# A nanobody against the toxin RelE

The target was the addiction module toxin RelE from Bdellovibrionales bacterium RBG_16_40_8. The site spanned a strand (Val7 to Leu9) and helical stretches between Glu14 and Glu43, mixing hydrophobic and charged side chains.

Target sequence: MSKRWGVELTAEAEKKLRVDFKSGVINPDDIKIIKRWIADVEELGIEFAQHKPDWRDHELDGQWKGHRAISFSFSGRVIYRIEDEKIVVRVVRVTADHDYKK

Starting nanobody: QVQLVESGGGLVQPGGSLRLSCVDSRSNVVILGDNWYRQAPGKERELVAALSLGVRTNYADSVKGRFTISRDNAKNTVYLQMRDLKPEDTAVYYCNLELLTGSSDDPWGQGTQVTVSS

Co-folded model of the target and the binder:
């Protein structure tokens, strides 16, 4: 069997997602698109997802050095790191206002 | 590989109350939705109550004001508190979790029977 990646959210990322969903900053359509990205990672692998142009996957620097981001909307980003030894993509933040750069 | 176990069903008189429980084996996966469905004999399965991301509730019109959905994350349990039960609430009740994963195979419980009989 080929390596099967999992996607997991940190407790902090899950909490922020719930808050932003309650306020409407992240809506059901955003969740649907985030699930599509998770499917690409879990079914096809992190390398596949990183090379799919629609995700705009890229490295971050500064305070987020060692992390990557994908886009799920104009302003919406998933920030993650790879835990290769666990075969896990660790989502550390889901945001819809570019606040991760502040 | 999340497994669900429902309990709390039974026979109750009209006007009575029951609390259904659904224990899940979740670890490291965000629950997008906790759902209770029911299916009466000869009818299609219908959504009864939903709790979206632990913060938004939605109920079928036929149960609003009588049923309450809630989740206790410390116990990995979602509840359906049913009050003022009526004969038309007689059905098998199923819990279902909508998970933040790439899979479309959201888990279902095996169901628990609720019978409301005078």
């Amino acid at each position: 069997m080929s390596k099967r990646w999992g996607v997991e959210l940190t407790a902090e990322a899950e909490k922020k997602l719930r808050v932003d969903f309650k306020s409407g900053v992240i809506n059901p359509d955003d969740i649907k698109i985030i699930k599509r990205w998770i499917a690409d990672v879990e079914e096809l692998g992190i390398e596949f997802a990183q090379h799919k142009p629609d995700w705009r996957d890229h490295e971050l620097d500064g305070q987020w050095k060692g992390h990557r981001a994908i886009s799920f909307s104009f302003s919406g980003r998933v920030i993650y790191r790879i835990e290769d030894e666990k075969i896990v993509v660790r989502v550390v933040r889901v945001t819809a206002d570019h606040d991760y750069k502040k | 590989q999340v497994q669900l176990v429902e309990s709390g069903g039974g026979l109750v008189q009209p006007g009575g109350s029951l609390r259904l429980s659904c224990v899940d084996s979740r670890s490291n996966v965000v629950i997008l939705g906790d759902n209770w469905y029911r299916q009466a004999p000869g009818k299609e399965r219908e959504l009864v109550a939903a709790l979206s991301l632990g913060v938004r509730t939605n109920y079928a019109d036929s149960v609003k004001g009588r049923f309450t959905i809630s989740r206790d994350n410390a116990k990995n349990t979602v509840y359906l508190q049913m009050r003022d039960l009526k004969p038309e609430d007689t059905a098998v009740y199923y819990c279902n979790l909508e998970l933040l994963t790439g899979s479309s195979d959201d888990p279902w419980g095996q169901g628990t029977q609720v019978t409301v009989s005078s």

Numbering runs sequentially along each chain, not by an antibody scheme. All structures were predicted, and every outcome reflects a computed interface score, not a measurement. Each variant was built on the best design so far, called the template. Changes always refer to nanobody residues.

## The CDR3 and CDR2 contacts

The first variant, Leu100→Ile with Gly102→Phe in CDR3, ranked far worse. Leu100 had packed against the target's Leu9, Lys35 and Ile38, while Gly102 made a backbone hydrogen bond to Glu42. No reliable pose emerged, but a ring replacing glycine could plausibly crowd that close approach.

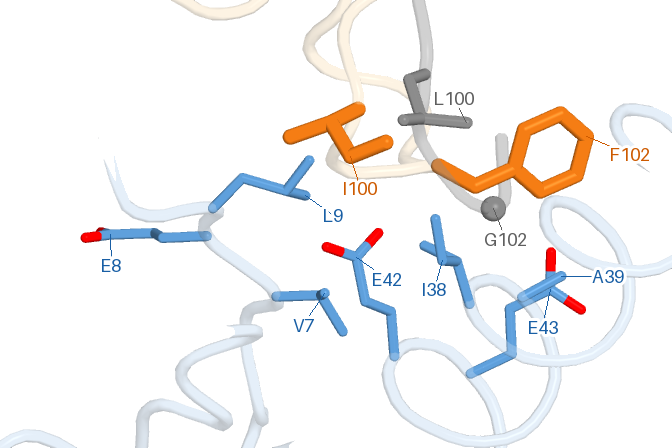
Gly102→Phe and Leu100→Ile near the target's Leu9, Ile38 and Glu42, with old side chains gray, new ones orange and target residues blue. Here and below, any dashes link polar atoms that lie close in one sampled model; the description keeps to bonds found in a majority of the models.

In CDR2, Leu53→Pro with Arg56→Pro was predicted to be severely damaging. Leu53 had packed on the target's Phe21 and Ile31 and made a backbone hydrogen bond to Arg18; Arg56 had bonded to the Phe21 backbone. The pose became uncertain, perhaps because proline restricts loop shape and lacks an amide hydrogen.

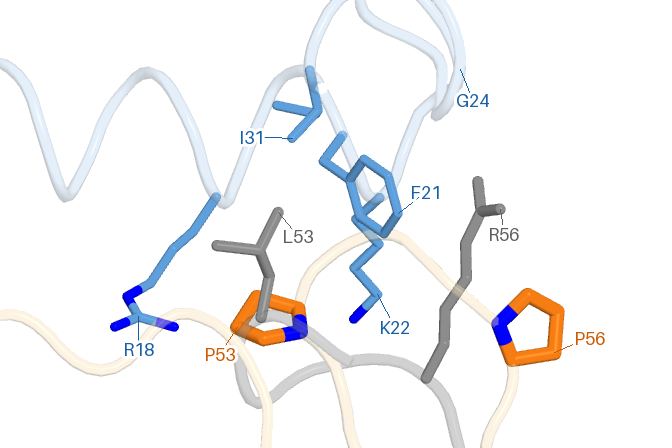
Leu53→Pro and Arg56→Pro laid onto the template's pose, near the target's Arg18, Phe21 and Ile31.

Computed binding dropped sharply with Leu100→Tyr and Gly102→Tyr. The model could not place this variant with confidence. Two aromatic rings may have been too bulky where CDR3 met the target's Ile38 and Glu42.

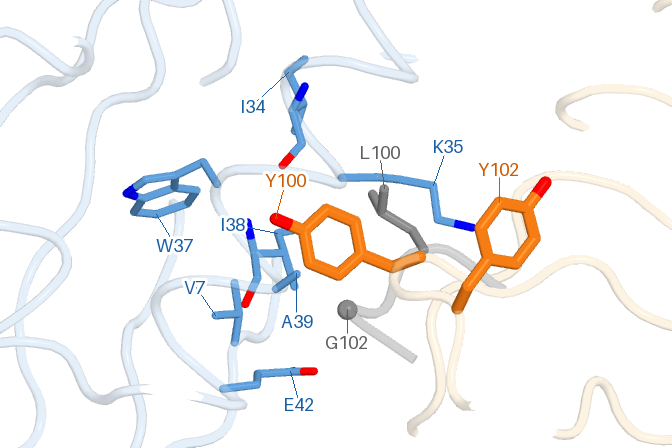
Leu100→Tyr and Gly102→Tyr overlaid on the template's pose, beside the target's Lys35, Ile38 and Glu42.

Leu53→Ile, Arg56→Tyr and Leu100→Val together were far inferior by the score, with no dependable pose. Isoleucine and valine are hydrophobic like leucine but branch nearer the backbone, so shape may have mattered at the target's Phe21 and Ile38. Tyrosine also removed arginine's charged, hydrogen-bonding tip.

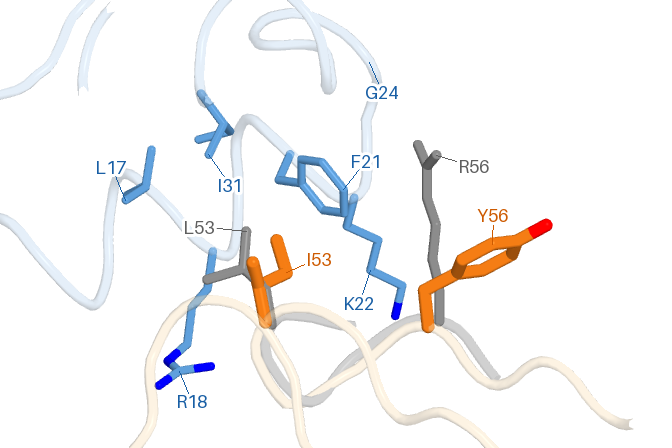
Leu53→Ile and Arg56→Tyr laid onto the template's pose, near the target's Arg18, Phe21 and Ile31.

## Across the three loops

Arg26→Trp in CDR1 with Leu99→Ile in CDR3 ranked worse. Arg26 had only grazed the target's Glu14, and Leu99 had bonded to Lys35 through its backbone. With the new pose unresolved, these contacts offered no clear explanation.

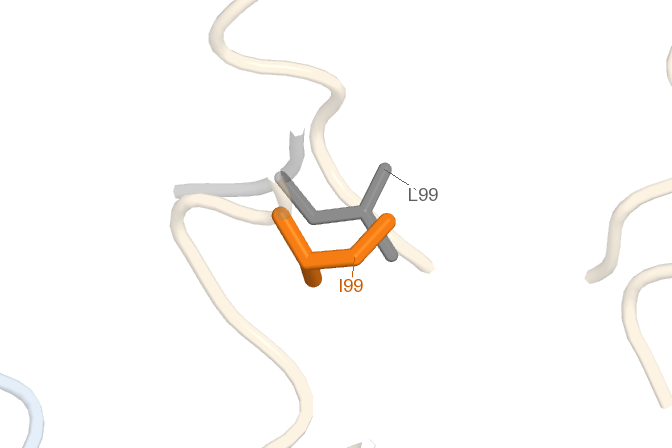
Leu99→Ile, with no target residue close enough to be drawn.

Ile31→Leu in CDR1 with Arg56→Ser was predicted to be tolerated, leaving the rank about level. The nanobody's residue 31 still only brushed the target's Arg18, while serine gave up the hydrogen bond and packing at Phe21. Thr101 gained packing on the target's Val7 and Ile38 as Leu100 left Leu9. Arg56 thus seemed dispensable here, and the template was unchanged.

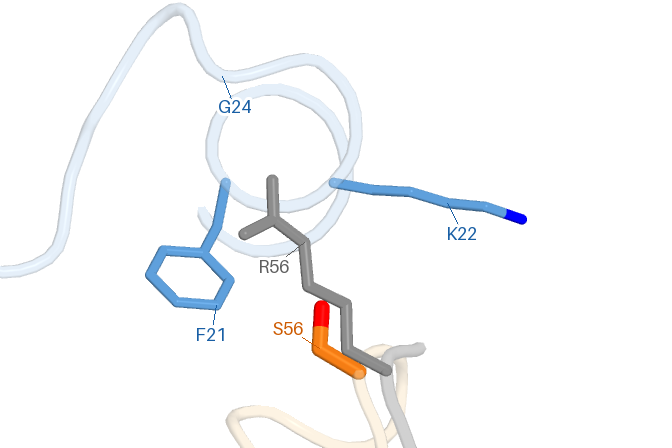
Arg56→Ser beside the target's Phe21 and Lys22.

The score was far poorer for Leu53→Val, Val55→Phe and Leu100→Gln. Val55 had rested against the target's Phe21 and Lys22. No credible pose was found; shortening one packing leucine and making the other polar may have weakened both hydrophobic contacts.

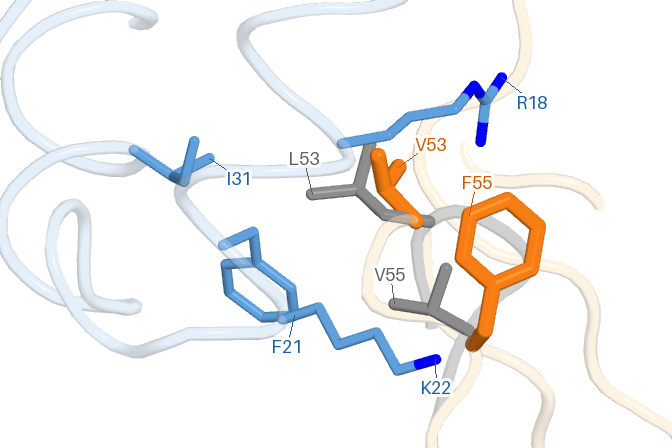
Leu53→Val and Val55→Phe overlaid on the template's pose, near the target's Phe21, Lys22 and Ile31.

Asn28→Ile in CDR1 with Ser103→Lys in CDR3 ranked better and became the template. Ser103 had scarcely reached the target's Lys35 and Glu42, whereas lysine packed on Glu42. Residue 28 loosened its contact with Glu8, and Leu100 lost Leu9. A long, positive side chain beside an acidic helix end was the likelier benefit, though neither change was tested alone.

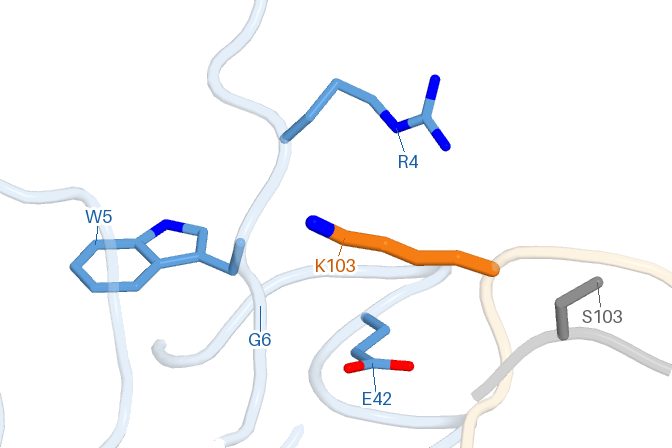
Ser103→Lys near the target's Arg4 and Glu42, with the old nanobody laid onto the new pose.

## The surface around the target's Arg18 and Phe21

Computed binding went up with Ile28→Asn, Ser52→Asp and Val55→Gly, and all three were carried forward. The restored Asn28 packed on the target's Glu8 again. Residue 52 eased away from Phe21, Gly55 made no lasting contact, and Arg56 lost its hold on Phe21. In exchange, Leu53 packed on Arg18, and the nanobody's Ile31 gained a backbone hydrogen bond to it. A more flexible CDR2 may have let the loops settle toward Arg18.

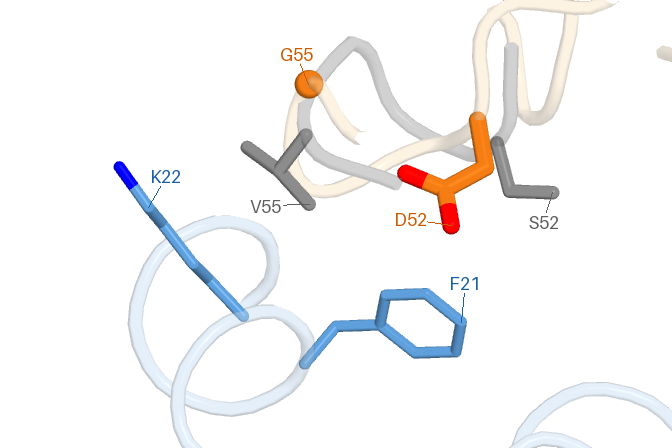
Val55→Gly and Ser52→Asp beside the target's Phe21 and Lys22.

Ile31→Val with Asp52→His was predicted to be strongly damaging. Val31 kept the backbone bond to the target's Arg18, but His52 lost aspartate's faint contact with Phe21. Neighboring Leu53 lost its Arg18 hydrogen bond and its packing on the target's Leu17 and Ile31, suggesting that the loop had been displaced.

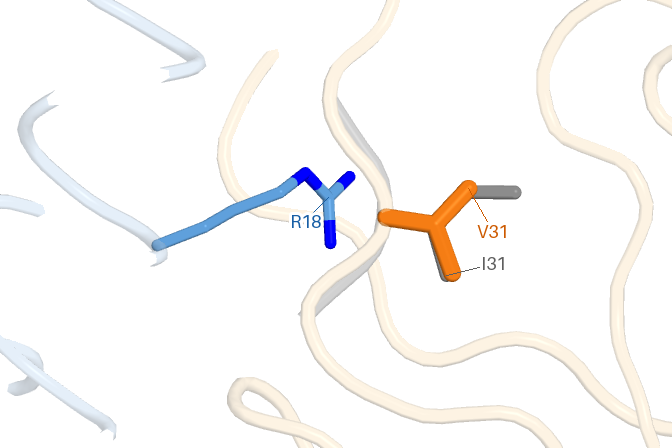
Ile31→Val next to the target's Arg18.

Leu53→Trp, Gly54→Leu and Arg56→Lys proved inferior by the score. Tryptophan retained the target's Leu17, Arg18 and Phe21 but lost its Ile31. Leu54 packed on Phe21 and Lys22, which glycine had only skimmed, while Lys56 drifted out of contact. The nanobody's Ile31 also lost its Arg18 bond, so the added bulk apparently cost more than it supplied.

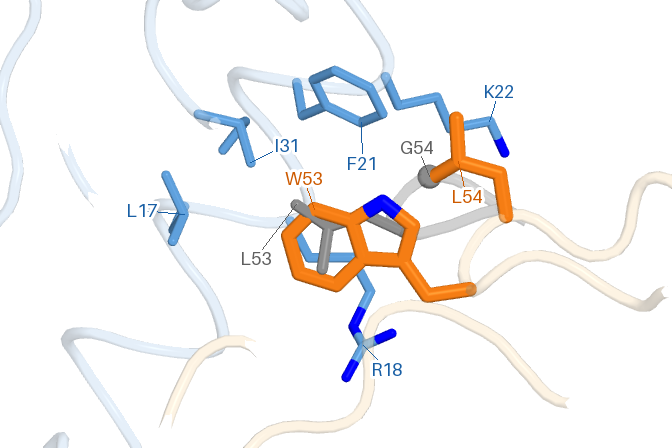
Leu53→Trp and Gly54→Leu among the target's Leu17, Arg18, Phe21, Lys22 and Ile31.

## Contacts along the target's helices

Gly54→Asp with Gly102→Leu ranked much worse and gave no trustworthy pose. Gly54 had lain lightly against the target's Arg18, Phe21 and Lys22, and Gly102 had bonded to Glu42. Although aspartate might seem suited to those basic residues, either loop may have needed glycine's small size or backbone freedom.

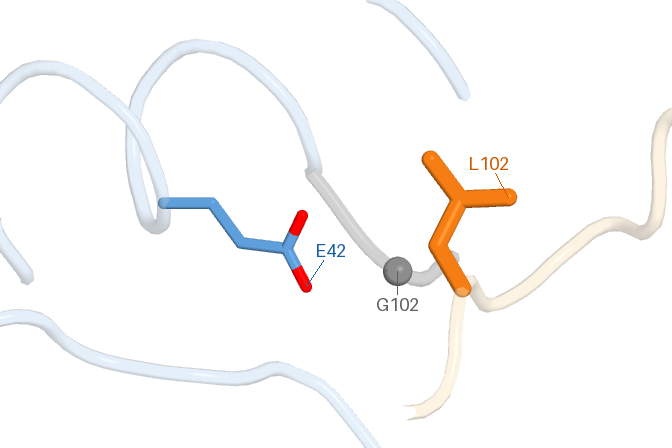
Gly102→Leu beside the target's Glu42.

Leu32→Ile in CDR1 with Ser104→Gly in CDR3 was predicted to be advantageous, giving a new template. Residue 32 went from packing on the target's Ile31 to hardly meeting it, and residue 104 had no stable contact before or after. The contacts did not explain the gain.

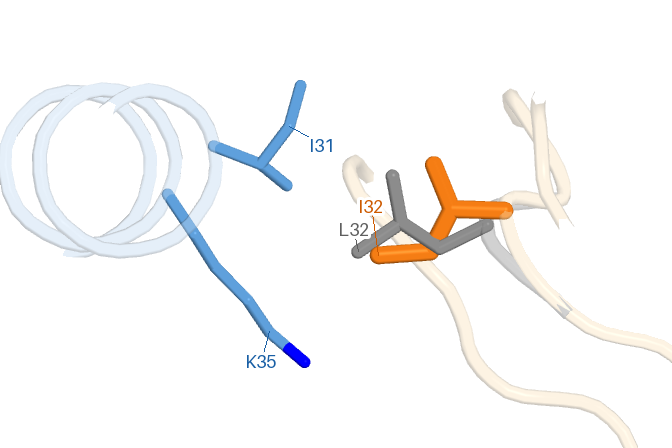
Leu32→Ile near the target's Ile31 and Lys35.

With Asp52→Ile and Leu53→Trp, computed binding went down. Ile52 gained packing on the target's Phe21, but Trp53 lost the target's Ile31 and the Arg18 hydrogen bond. Elsewhere, Val30 left Leu9, the nanobody's Ile31 lost its Arg18 bond, and Arg56 lost the bond it made to the Lys22 backbone in this template. Extra hydrophobic bulk seemingly shifted the wider interface.

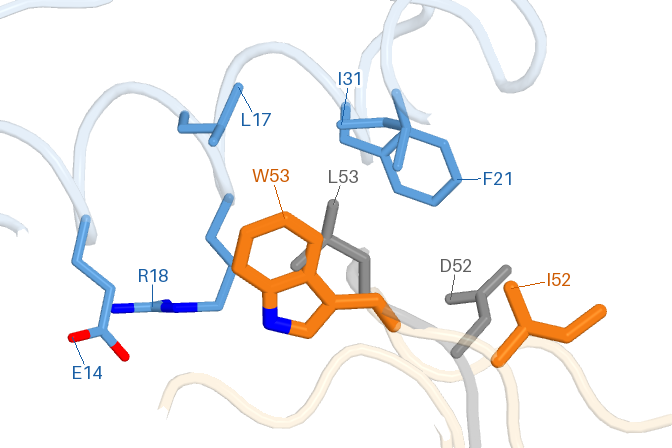
Leu53→Trp and Asp52→Ile near the target's Leu17, Arg18, Phe21 and Ile31.

Ile31→Leu with Leu53→Val was greatly inferior by the score, and its pose was indeterminate. Both original residues had made backbone bonds to the target's Arg18. Since Leu31 had been tolerated earlier, the shorter Val53 was the stronger suspect, although that earlier template had lacked the bond from residue 31.

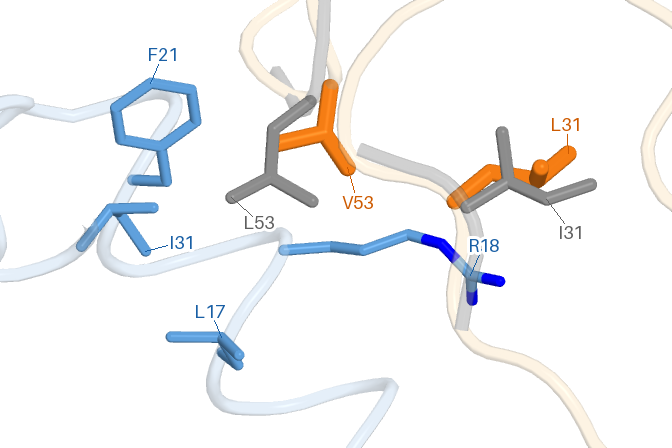
Leu53→Val and Ile31→Leu around the target's Leu17, Arg18, Phe21 and Ile31.

## CDR1 and the target's strand

Val30→Tyr with Gly54→Trp was predicted to be highly damaging. Val30 had packed between the target's Leu9 and Glu14, and Gly54 had sat near Phe21. No convincing pose remained, possibly because neither position had room for a large ring.

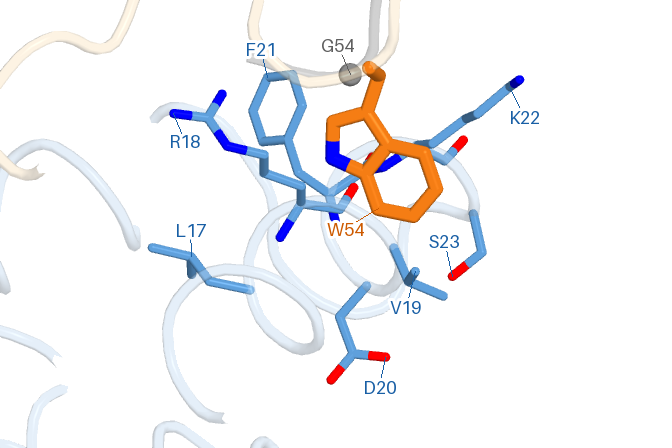
Gly54→Trp laid onto the template's pose, near the target's Arg18, Phe21 and Lys22.

Asn28→Ile, Ile31→Tyr and Arg56→Trp ranked far worse. Ile28 could pack on the target's Glu8 but could not make the hydrogen bond that asparagine now formed, and Trp56 lost the Lys22 bond. Tyr31 kept its Arg18 bond, and Ile32 gained packing on the target's Ile31. Because Ile28 had earlier accompanied an improvement, it could not simply be blamed for the decline.

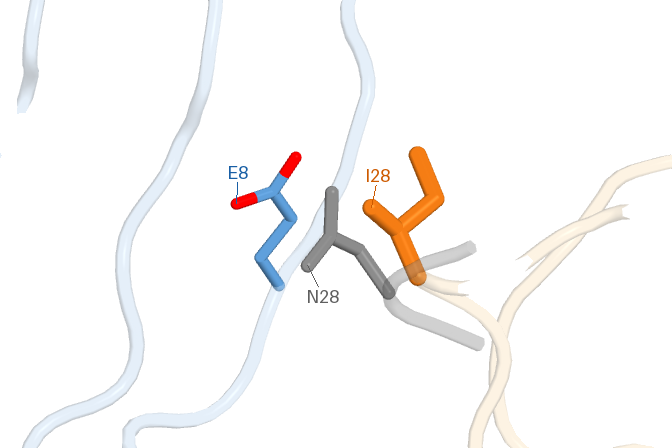
Asn28→Ile beside the target's Glu8.

Computed binding fell steeply with Asn28→Asp and Asp52→Leu. Asp28 replaced the hydrogen bond to the target's Glu8 with a close, probably repulsive, pairing of negative charges. Leu52 lost the light touch on Phe21, while the bonds from Leu53 to Arg18 and from Arg56 to Lys22 disappeared.

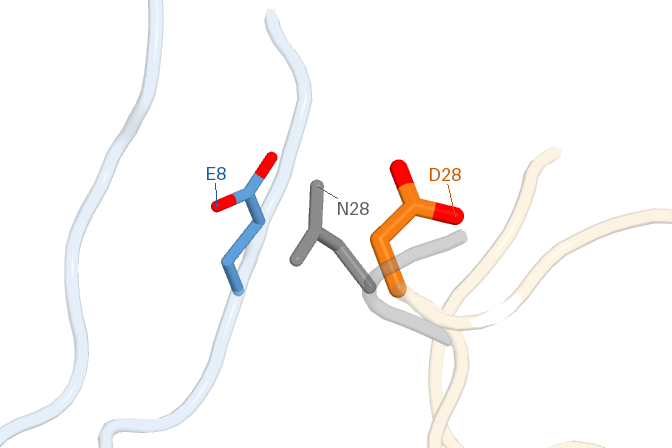
Asn28→Asp next to the target's Glu8.

## What the target wants from a binder

The best design carried Leu32→Ile, Ser52→Asp, Val55→Gly, Ser103→Lys and Ser104→Gly. It ranked far better than the start and had a confidently predicted interface.

Final nanobody: QVQLVESGGGLVQPGGSLRLSCVDSRSNVVIIGDNWYRQAPGKERELVAALDLGGRTNYADSVKGRFTISRDNAKNTVYLQMRDLKPEDTAVYYCNLELLTGKGDDPWGQGTQVTVSS

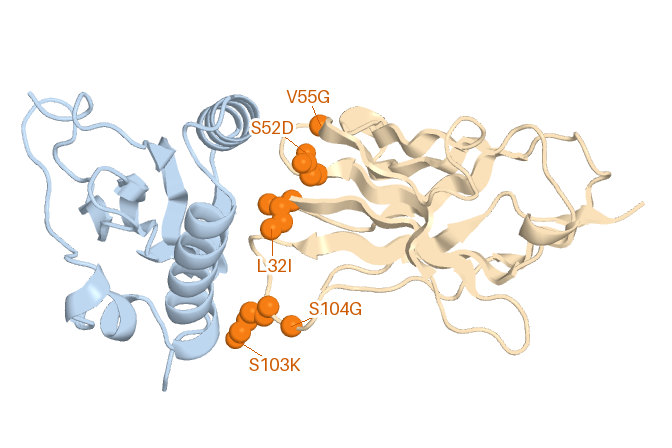
The final complex, with the target pale blue, the nanobody pale orange and side chains that differ from the start as orange spheres.

Since changes came in groups, individual preferences remained inferences. The predictions favored moderately sized side chains at the packing positions: Leu53 against the target's Leu17, Arg18, Phe21 and Ile31; Leu100 against Lys35 and Ile38; Val30 against Leu9 and Glu14; and Thr101 against Val7 and Ile38. Every variant replacing either leucine ranked lower.

Backbone hydrogen bonds tied the nanobody's Ile31 and Leu53 to the target's Arg18, Leu99 to Lys35, and Gly102 to Glu42. Around them, the predictions favored glycine at 54, 55 and 102, and aspartate at 52 over histidine, isoleucine or leucine.

Polar side chains completed the modelled interface. Asn28 bonded to the target's Glu8, Arg56 to the Lys22 backbone, and Asp106 formed a salt bridge with Lys35. Lys103 bonded to the Glu42 backbone and packed on Glu42 and Glu43, despite lying near the like-charged Arg4.

The predictions disfavored bulky replacements for Gly54 and Gly102, prolines in CDR2, a negative charge facing the target's Glu8, and extra packing gained at the expense of the hydrogen bonds to its Arg18.